User: A lone tryptophan sits in a loop at the binding site of this target, a putative pre-16S rRNA nuclease from candidate phyla bacteria.

The target sequence is: MKSLFMRILAIDLGIKSVGLAISGPLEIPQPLKCISRRDIFEKLKNIIDEYSVRLIVVGLPLMLGGKEGKMARDARRFATQIEERLGIKTKLVDERFSTEEANRILQEKGIKWDEDSISALLILERYLEEHSN

The starting design, an 87-residue helical minibinder, is: MSEIEVLIAFRFKILFMKKVKSLKGNRELQVKVLEKRVELYIGLEGEEEIKKEARELKKEVEKAPEEELEENAKKVVVIVNKYFASQ

Modelled complex:
């Protein structure tokens, strides 16, 4: 039988911090508290074990023309390192405008939460819309 | 429900209803989308009231003509709201 639950973790890879969102028990995206980049692979291993993560989605921060700059190359390298070090399959998802949209949502709703993790939530929503059709 | 849980449930409602509406004209896919959600809820550990509602909704979806499936989707949203309210 195929997996009963596919727990998907989404990552918005920032310079100093990492935004996180998880597909919860109802396969509904939920944000997690962001984490620092220090010891990131050890922290991710713990999260993978805690939530039984089977797939990691990494945001691909394309430039406005859709071209890859340094940050997009860093995200690709990070995804490769996850696969090599942690043994978890990854997918890259276009995250253009997710940070701006995350900020708008938090402001409009008056919610106090890590903007990077709301951005990861939006990344996960996009992945699920494209792959659960 | 906390502020973040309210946001989560609201975004699920918007995205899920959009998904079901986008499948207008394809009853078979609409049923599959609804049944996938209902099976997740039936499979919850604990939450016996939610599981009972999900089982009843499954029976409705299997019999529903296409024009009733949007109302069935709203019932899925109600179940999700109850889940977050009970947490």
């Amino acid at each position: 039988m195929k997996s009963l639950f596919m727990r998907i973790l989404a990552i918005d890879l920032g310079i100093k911090s990492v935004g996180l969102a998880i597909s919860g028990p109802l396969e509904i995206p939920q944000p997690l508290k962001c984490i620092s980049r220090r010891d990131i692979f050890e922290k991710l291993k713990n999260i993978i074990d805690e939530y039984s993560v089977r797939l990691i989605v990494v945001g691909l921060p394309l430039m406005l023309g859709g071209k890859e700059g340094k940050m997009a190359r860093d995200a690709r390298r990070f995804a490769t390192q996850i696969e090599e070090r942690l043994g978890i399959k990854t997918k890259l998802v276009d995250e253009r405008f997710s940070t701006e949209e995350a900020n708008r949502i938090l402001q409009e709703k008056g919610i106090k939460w890590d903007e990077d993790s709301i951005s990861a939530l939006l990344i996960l929503e996009r992945y699920l819309e494209e792959h659960s059709n | 429900m906390s502020e973040i849980e309210v946001l989560i449930a609201f975004r699920f409602k918007i995205l899920f209803m959009k998904k079901v509406k986008s499948l207008k004209g394809n009853r078979e896919l609409q049923v599959k989308v609804l049944e996938k959600r209902v099976e997740l809820y039936i499979g919850l550990e604990g939450e016996e009231e939610i599981k009972k509602e999900a089982r009843e909704l499954k029976k409705e979806v299997e019999k529903a003509p296409e024009e009733e499936l949007e109302e069935n989707a709203k019932k899925v949203v109600v179940i999700v709201n109850k889940y977050f309210a009970s947490q």

How do they meet?

Advisor: Every structure and binding outcome here comes from computation, not measurement. The binder's first helix lies across the target's Ile28, Gln30, Pro31, Ile105, Trp113 and Glu125. Its second and fourth helices gather around the target's Leu26, Glu27 and Ile28, where a loop runs into a strand.

User: In the binder's first helix, Phe12 rests against the target's Ile28. Would F12K strengthen the binder's grip?

Advisor: No, the predicted grip is far weaker, and the binder has no reliable placement. The likely cause is the loss of a broad aromatic face that covers the hydrophobic isoleucine.

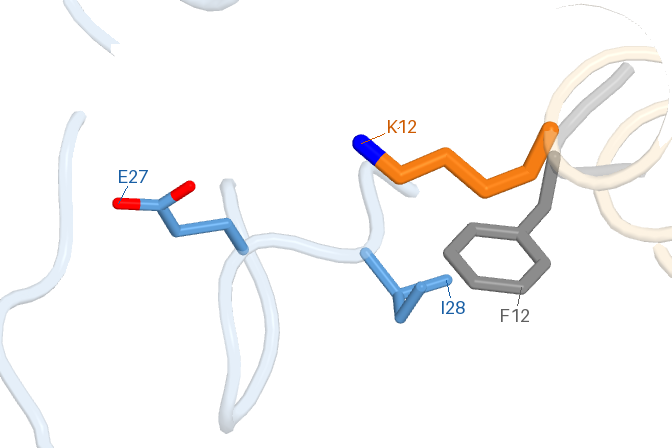
F12K beside the target's Glu27 and Ile28, with the old side chain gray, the new one orange and target residues blue. The close-ups each come from a single predicted structure, whose polar contacts are dashed; only those that persist from model to model count as bonds in the text.

User: The binder's Ile8 touches the target's Gln30 and Pro31, and its Lys19 touches the target's Asn133. Can I8V with K19R be regarded as beneficial?

Advisor: No, the pair is predicted to be inconsequential and is not kept. The valine touches only the target's Gln30, while the arginine hydrogen bonds to the target's Ser132. These changes may offset each other, or neither may matter much.

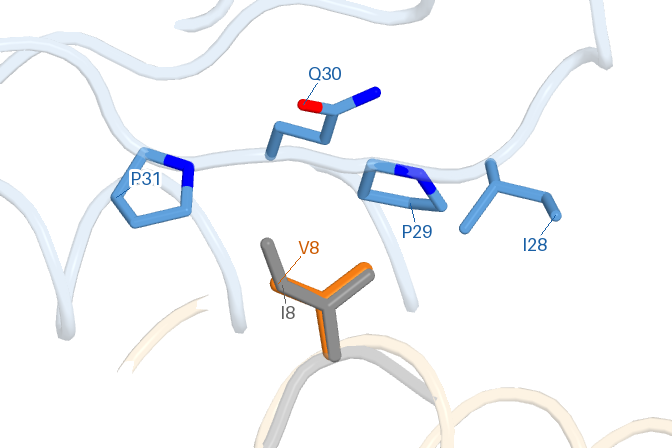
I8V with the target's Ile28, Pro29, Gln30 and Pro31.

User: Glu70, in the binder's fourth helix, has no lasting contact with the target. How does E70I fare against the starting design?

Advisor: It fares about equally in the predictions. Isoleucine makes no steady contact either, which probably explains why removing the charge matters so little.

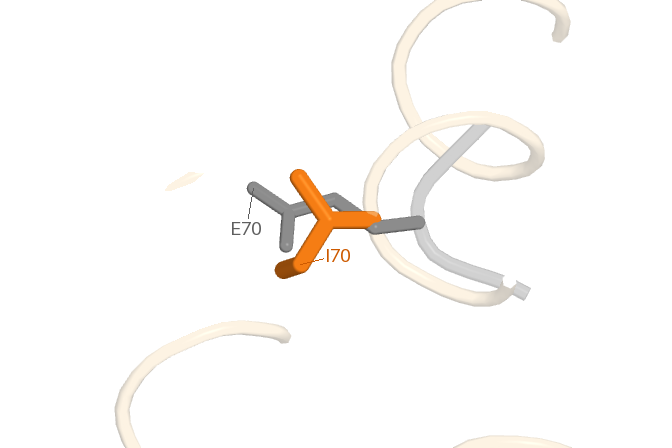
E70I, with no target residue near enough to draw.

User: Back at the binder's Phe12, over the target's Ile28, does F12Q retain, exceed or fall short of the starting design's binding?

Advisor: Its predicted binding falls far short, with no dependable bound arrangement. Glutamine is uncharged, so the missing ring looks like a better explanation for both losses than lysine's charge.

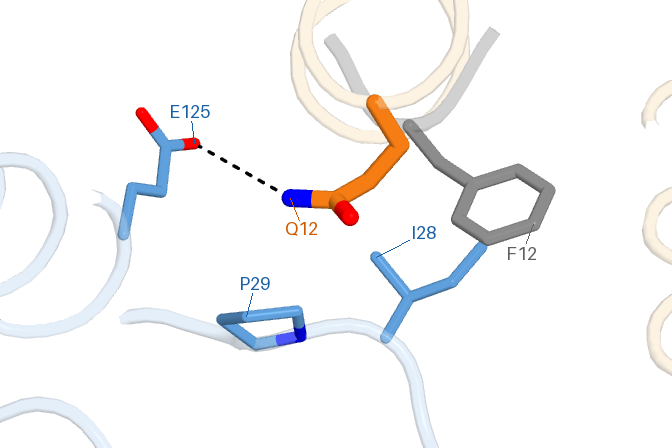
F12Q with the target's Ile28, Pro29 and Glu125.

User: Arg37, in the binder's second helix, hydrogen bonds to the backbone of the target's Leu26 and Glu27. Would R37K tighten the hold?

Advisor: Yes, it strengthens predicted binding, and this becomes the best design so far. Lysine keeps only the bond to the target's Leu26, and the binder's Val80 shifts from the target's Ile28 to Leu26. A compact amine may fit this loop more easily than arginine's broad tip, though the contacts alone do not explain the gain.

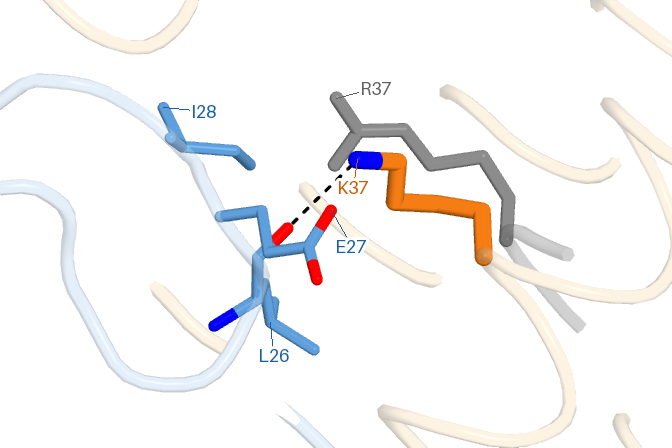
R37K with the target's Leu26, Glu27 and Ile28.

User: F12M puts a flexible hydrophobic side chain where the binder's ring meets the target's Ile28. Does that count as beneficial?

Advisor: No, it is predicted to be highly detrimental, leaving the binder's position uncertain. Hydrophobicity alone seems insufficient, and the ring's size and flat, rigid shape probably matter.

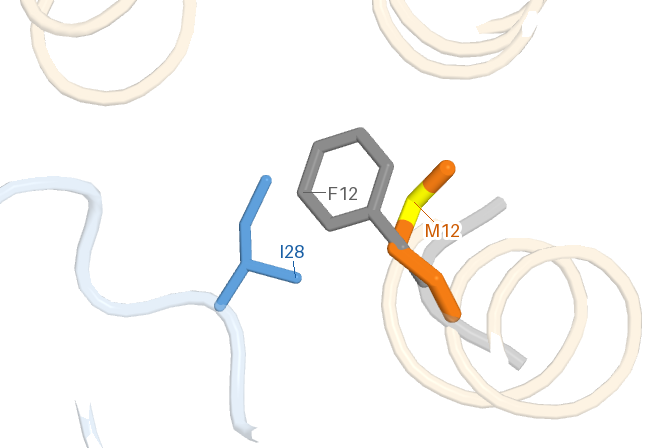
F12M beside the target's Ile28.

User: Arg11, in the binder's first helix, lies against the target's Glu125 and forms a salt bridge with it. How does R11N compare with the best design so far?

Advisor: It is predicted to fare far worse, and no convincing complex emerges. Asparagine is short and neutral, so it presumably replaces neither arginine's reach nor its charge.

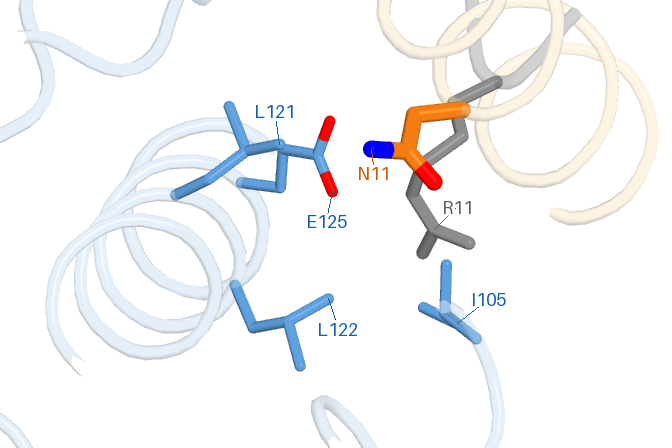
R11N with the target's Ile105, Leu121, Leu122 and Glu125.

User: Leu40, in the binder's second helix, nestles against the target's Phe5, Leu26 and Glu27. Does L40I match, exceed or fall short of the best design so far?

Advisor: It falls short in computed binding. Isoleucine still touches the target's Leu26 and Glu27 but loses Phe5, probably because branching nearer the backbone leaves less bulk at the tip.

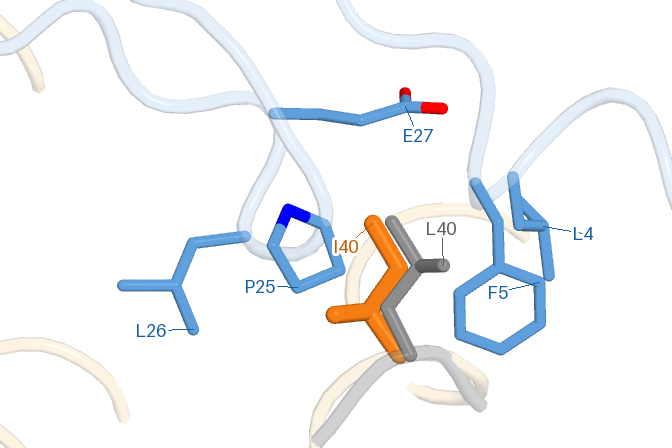
L40I with the target's Phe5, Leu26, Glu27 and their neighbors.

User: The binder's Phe10 grazes the target's Lys109, while its Arg11 pairs with the target's Glu125. Would F10Y with R11Q strengthen binding?

Advisor: No, the modelled grip weakens greatly, and the binder cannot be placed with confidence. This trial does not separate the mutations, but given R11N, the lost salt bridge is the likelier cause.

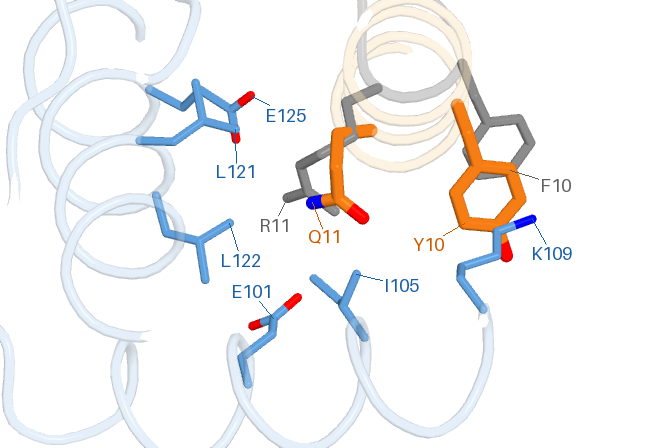
R11Q and F10Y with target residues including Ile105, Lys109 and Glu125.

User: Val80, in the binder's fourth helix, now touches the target's Leu26. Is V80I beneficial for engaging the target?

Advisor: No, its predicted effect is negligible, so valine stays. Isoleucine meets the same leucine, and its extra carbon apparently adds little useful packing.

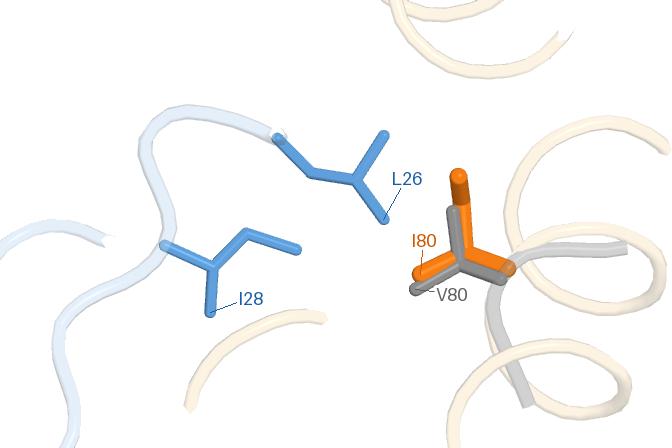
V80I with the target's Leu26 and Ile28.

User: The binder's Ile8 contacts the target's Gln30 and Pro31, and Tyr41 in its second helix contacts the target's Leu26. How does I8V with Y41I fare?

Advisor: It is predicted to fare better, so both mutations join R37K in the best design so far. The valine keeps only the target's Gln30, the new isoleucine stays on the target's Leu26, and the binder's Val80 returns to the target's Ile28. A compact aliphatic side chain may suit that leucine better than tyrosine does. The earlier neutral trial containing I8V hints at this, but neither mutation is tested alone.

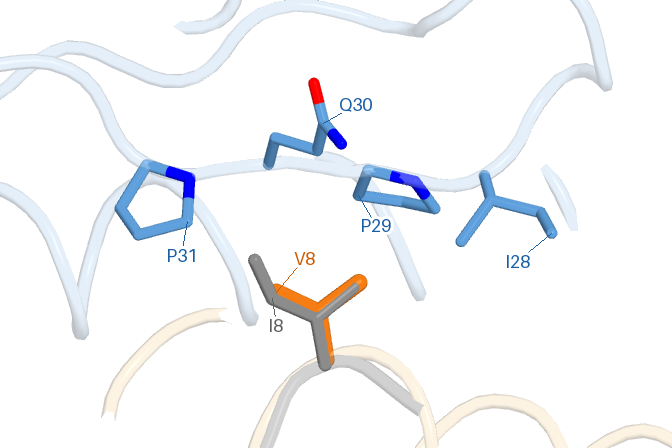
I8V alongside the target's Ile28, Pro29, Gln30 and Pro31.

User: The binder's Lys18 has no stable target contact, while Phe84 in its fourth helix leans on the target's Ile28. Does K18R with F84Y retain, exceed or fall short of the current binding?

Advisor: The pair is predicted to fall short. Arginine finds no steady partner, and tyrosine touches the target's Leu26 as well as Ile28. Being at the interface makes the tyrosine the likelier cause, though this trial cannot establish that.

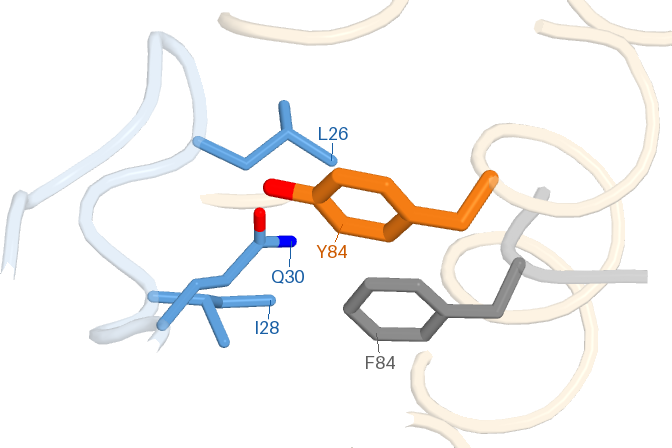
F84Y with the target's Leu26, Ile28 and Gln30.

User: Would F84Y alone, adding a hydroxyl to that ring on the target's Ile28, improve the grip?

Advisor: No, it weakens the predicted grip even without K18R. Tyrosine again touches the target's Leu26 and Ile28, and here the binder's Val80 loses contact with the latter. The polar hydroxyl may be awkward to accommodate in this hydrophobic cluster.

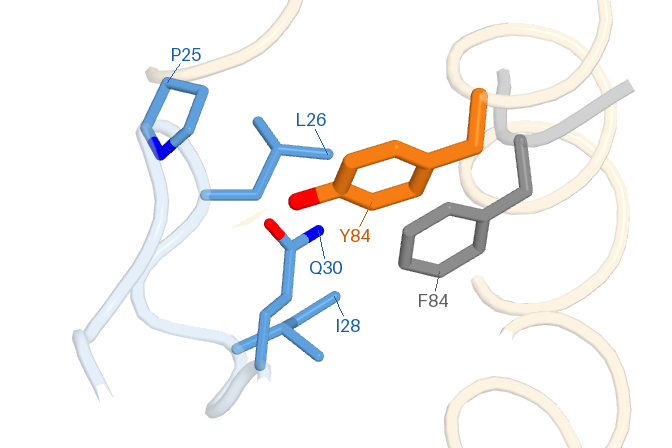
F84Y with the target's Pro25, Leu26, Ile28 and Gln30.

User: Leu34 and Val38, in the binder's second helix, make no persistent target contact. Can L34M with V38I be considered beneficial?

Advisor: No, the pair is predicted to be severely detrimental. Neither new side chain settles against the target, and the binder's Val80 moves from the target's Ile28 to Leu26. The contacts do not explain so large a loss. One or both mutations may disturb packing between the binder's helices.

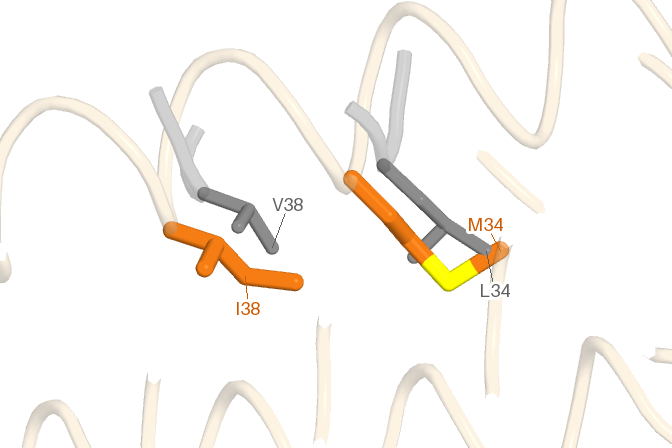
L34M and V38I, with no target residue close enough to show.

User: The binder's Lys19 now just brushes the target's Glu129, Ser132 and Asn133. How does K19R fare on its own?

Advisor: Its computed binding is about equal, so lysine stays. Arginine rests against the target's Ser132 and hydrogen bonds to it, but a bond so near the chain's end, probably exposed to water, may be worth little.

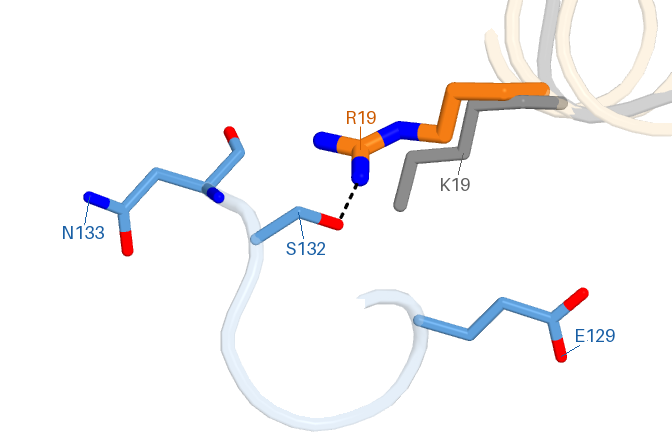
K19R with the target's Glu129, Ser132 and Asn133.

User: The binder's Phe10 now lies against the target's Lys109, and Ile50 in its third helix has no regular target contact. Does F10E with I50L retain, surpass or fall below the best design's binding?

Advisor: It retains the predicted binding and is not carried forward. Glutamate forms a salt bridge with the target's Lys109, perhaps making up for the lost ring contact, while leucine stays out of the interface.

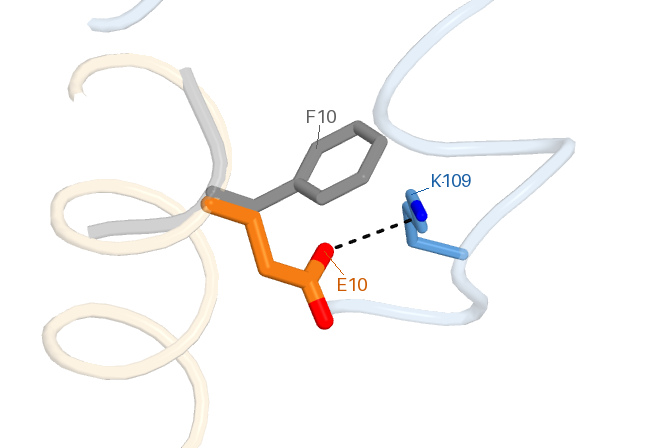
F10E beside the target's Lys109.

User: Lys18, in the binder's first helix, lacks a steady partner on the target. Would K18R alone strengthen the hold?

Advisor: No, predicted binding stays roughly where it is, and the mutation is left out. Arginine keeps the charge and gains no lasting contact, consistent with F84Y causing the loss when they are paired.

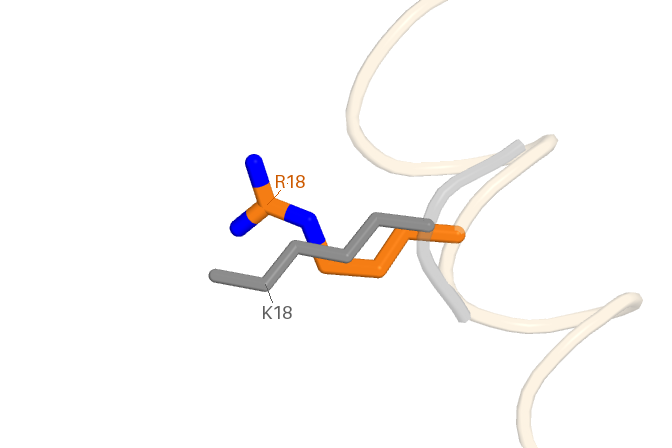
K18R, with no target residue within drawing distance.

User: Lys32, in the binder's second helix, also has no sustained target contact. Can K32R be regarded as beneficial?

Advisor: No, it is expected to be inconsequential and is not adopted. Arginine does not engage the target steadily either, so the interface probably changes little.

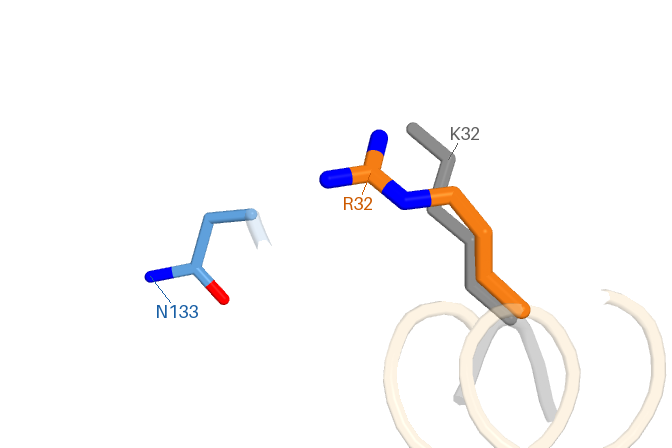
K32R with the target's Asn133.

User: Which design is best overall, and what does this target want from a binder?

Advisor: The best carries I8V, R37K and Y41I. It is predicted to bind far better than the starting design, with a confidently modelled interface.

Its sequence is: MSEIEVLVAFRFKILFMKKVKSLKGNRELQVKVLEKKVELIIGLEGEEEIKKEARELKKEVEKAPEEELEENAKKVVVIVNKYFASQ

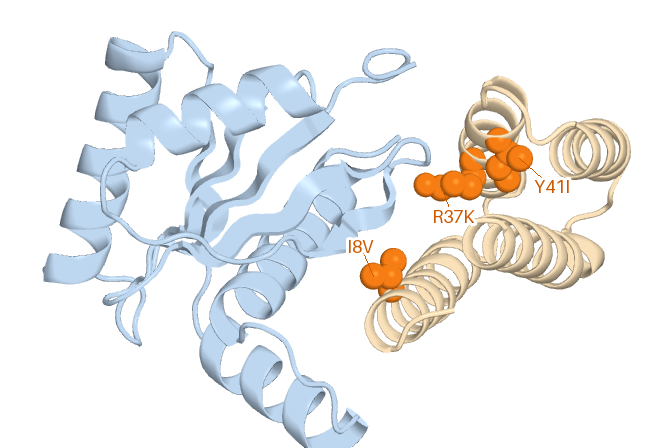
The whole final complex, with the target pale blue, the binder pale orange and the side chains changed by I8V, R37K and Y41I as orange spheres.

The predictions favor a first helix with phenylalanine at position 12 on the target's Ile28 and arginine at 11 paired with the target's Glu125. Every tested replacement of either comes with a large predicted loss. The binder's Ile4, against the target's Pro31 and Trp113, and its Leu7, against the target's Ile105 and Ile111, extend this face, though neither is varied.

Around the target's Leu26 and Ile28, the predictions favor closely fitted hydrophobic side chains: leucine at binder position 40, phenylalanine at 84, and isoleucine at 41 in combination with valine at 8. They also prefer lysine at 37 for bonding to the target's backbone, beside the salt bridge from the binder's Lys36 to the target's Glu27.

They argue against isoleucine at binder position 40, tyrosine at 84, and L34M with V38I, even though that pair lies outside the interface. New polar contacts with the target's Lys109 or Ser132 appear to be tolerated but bring no predicted gain.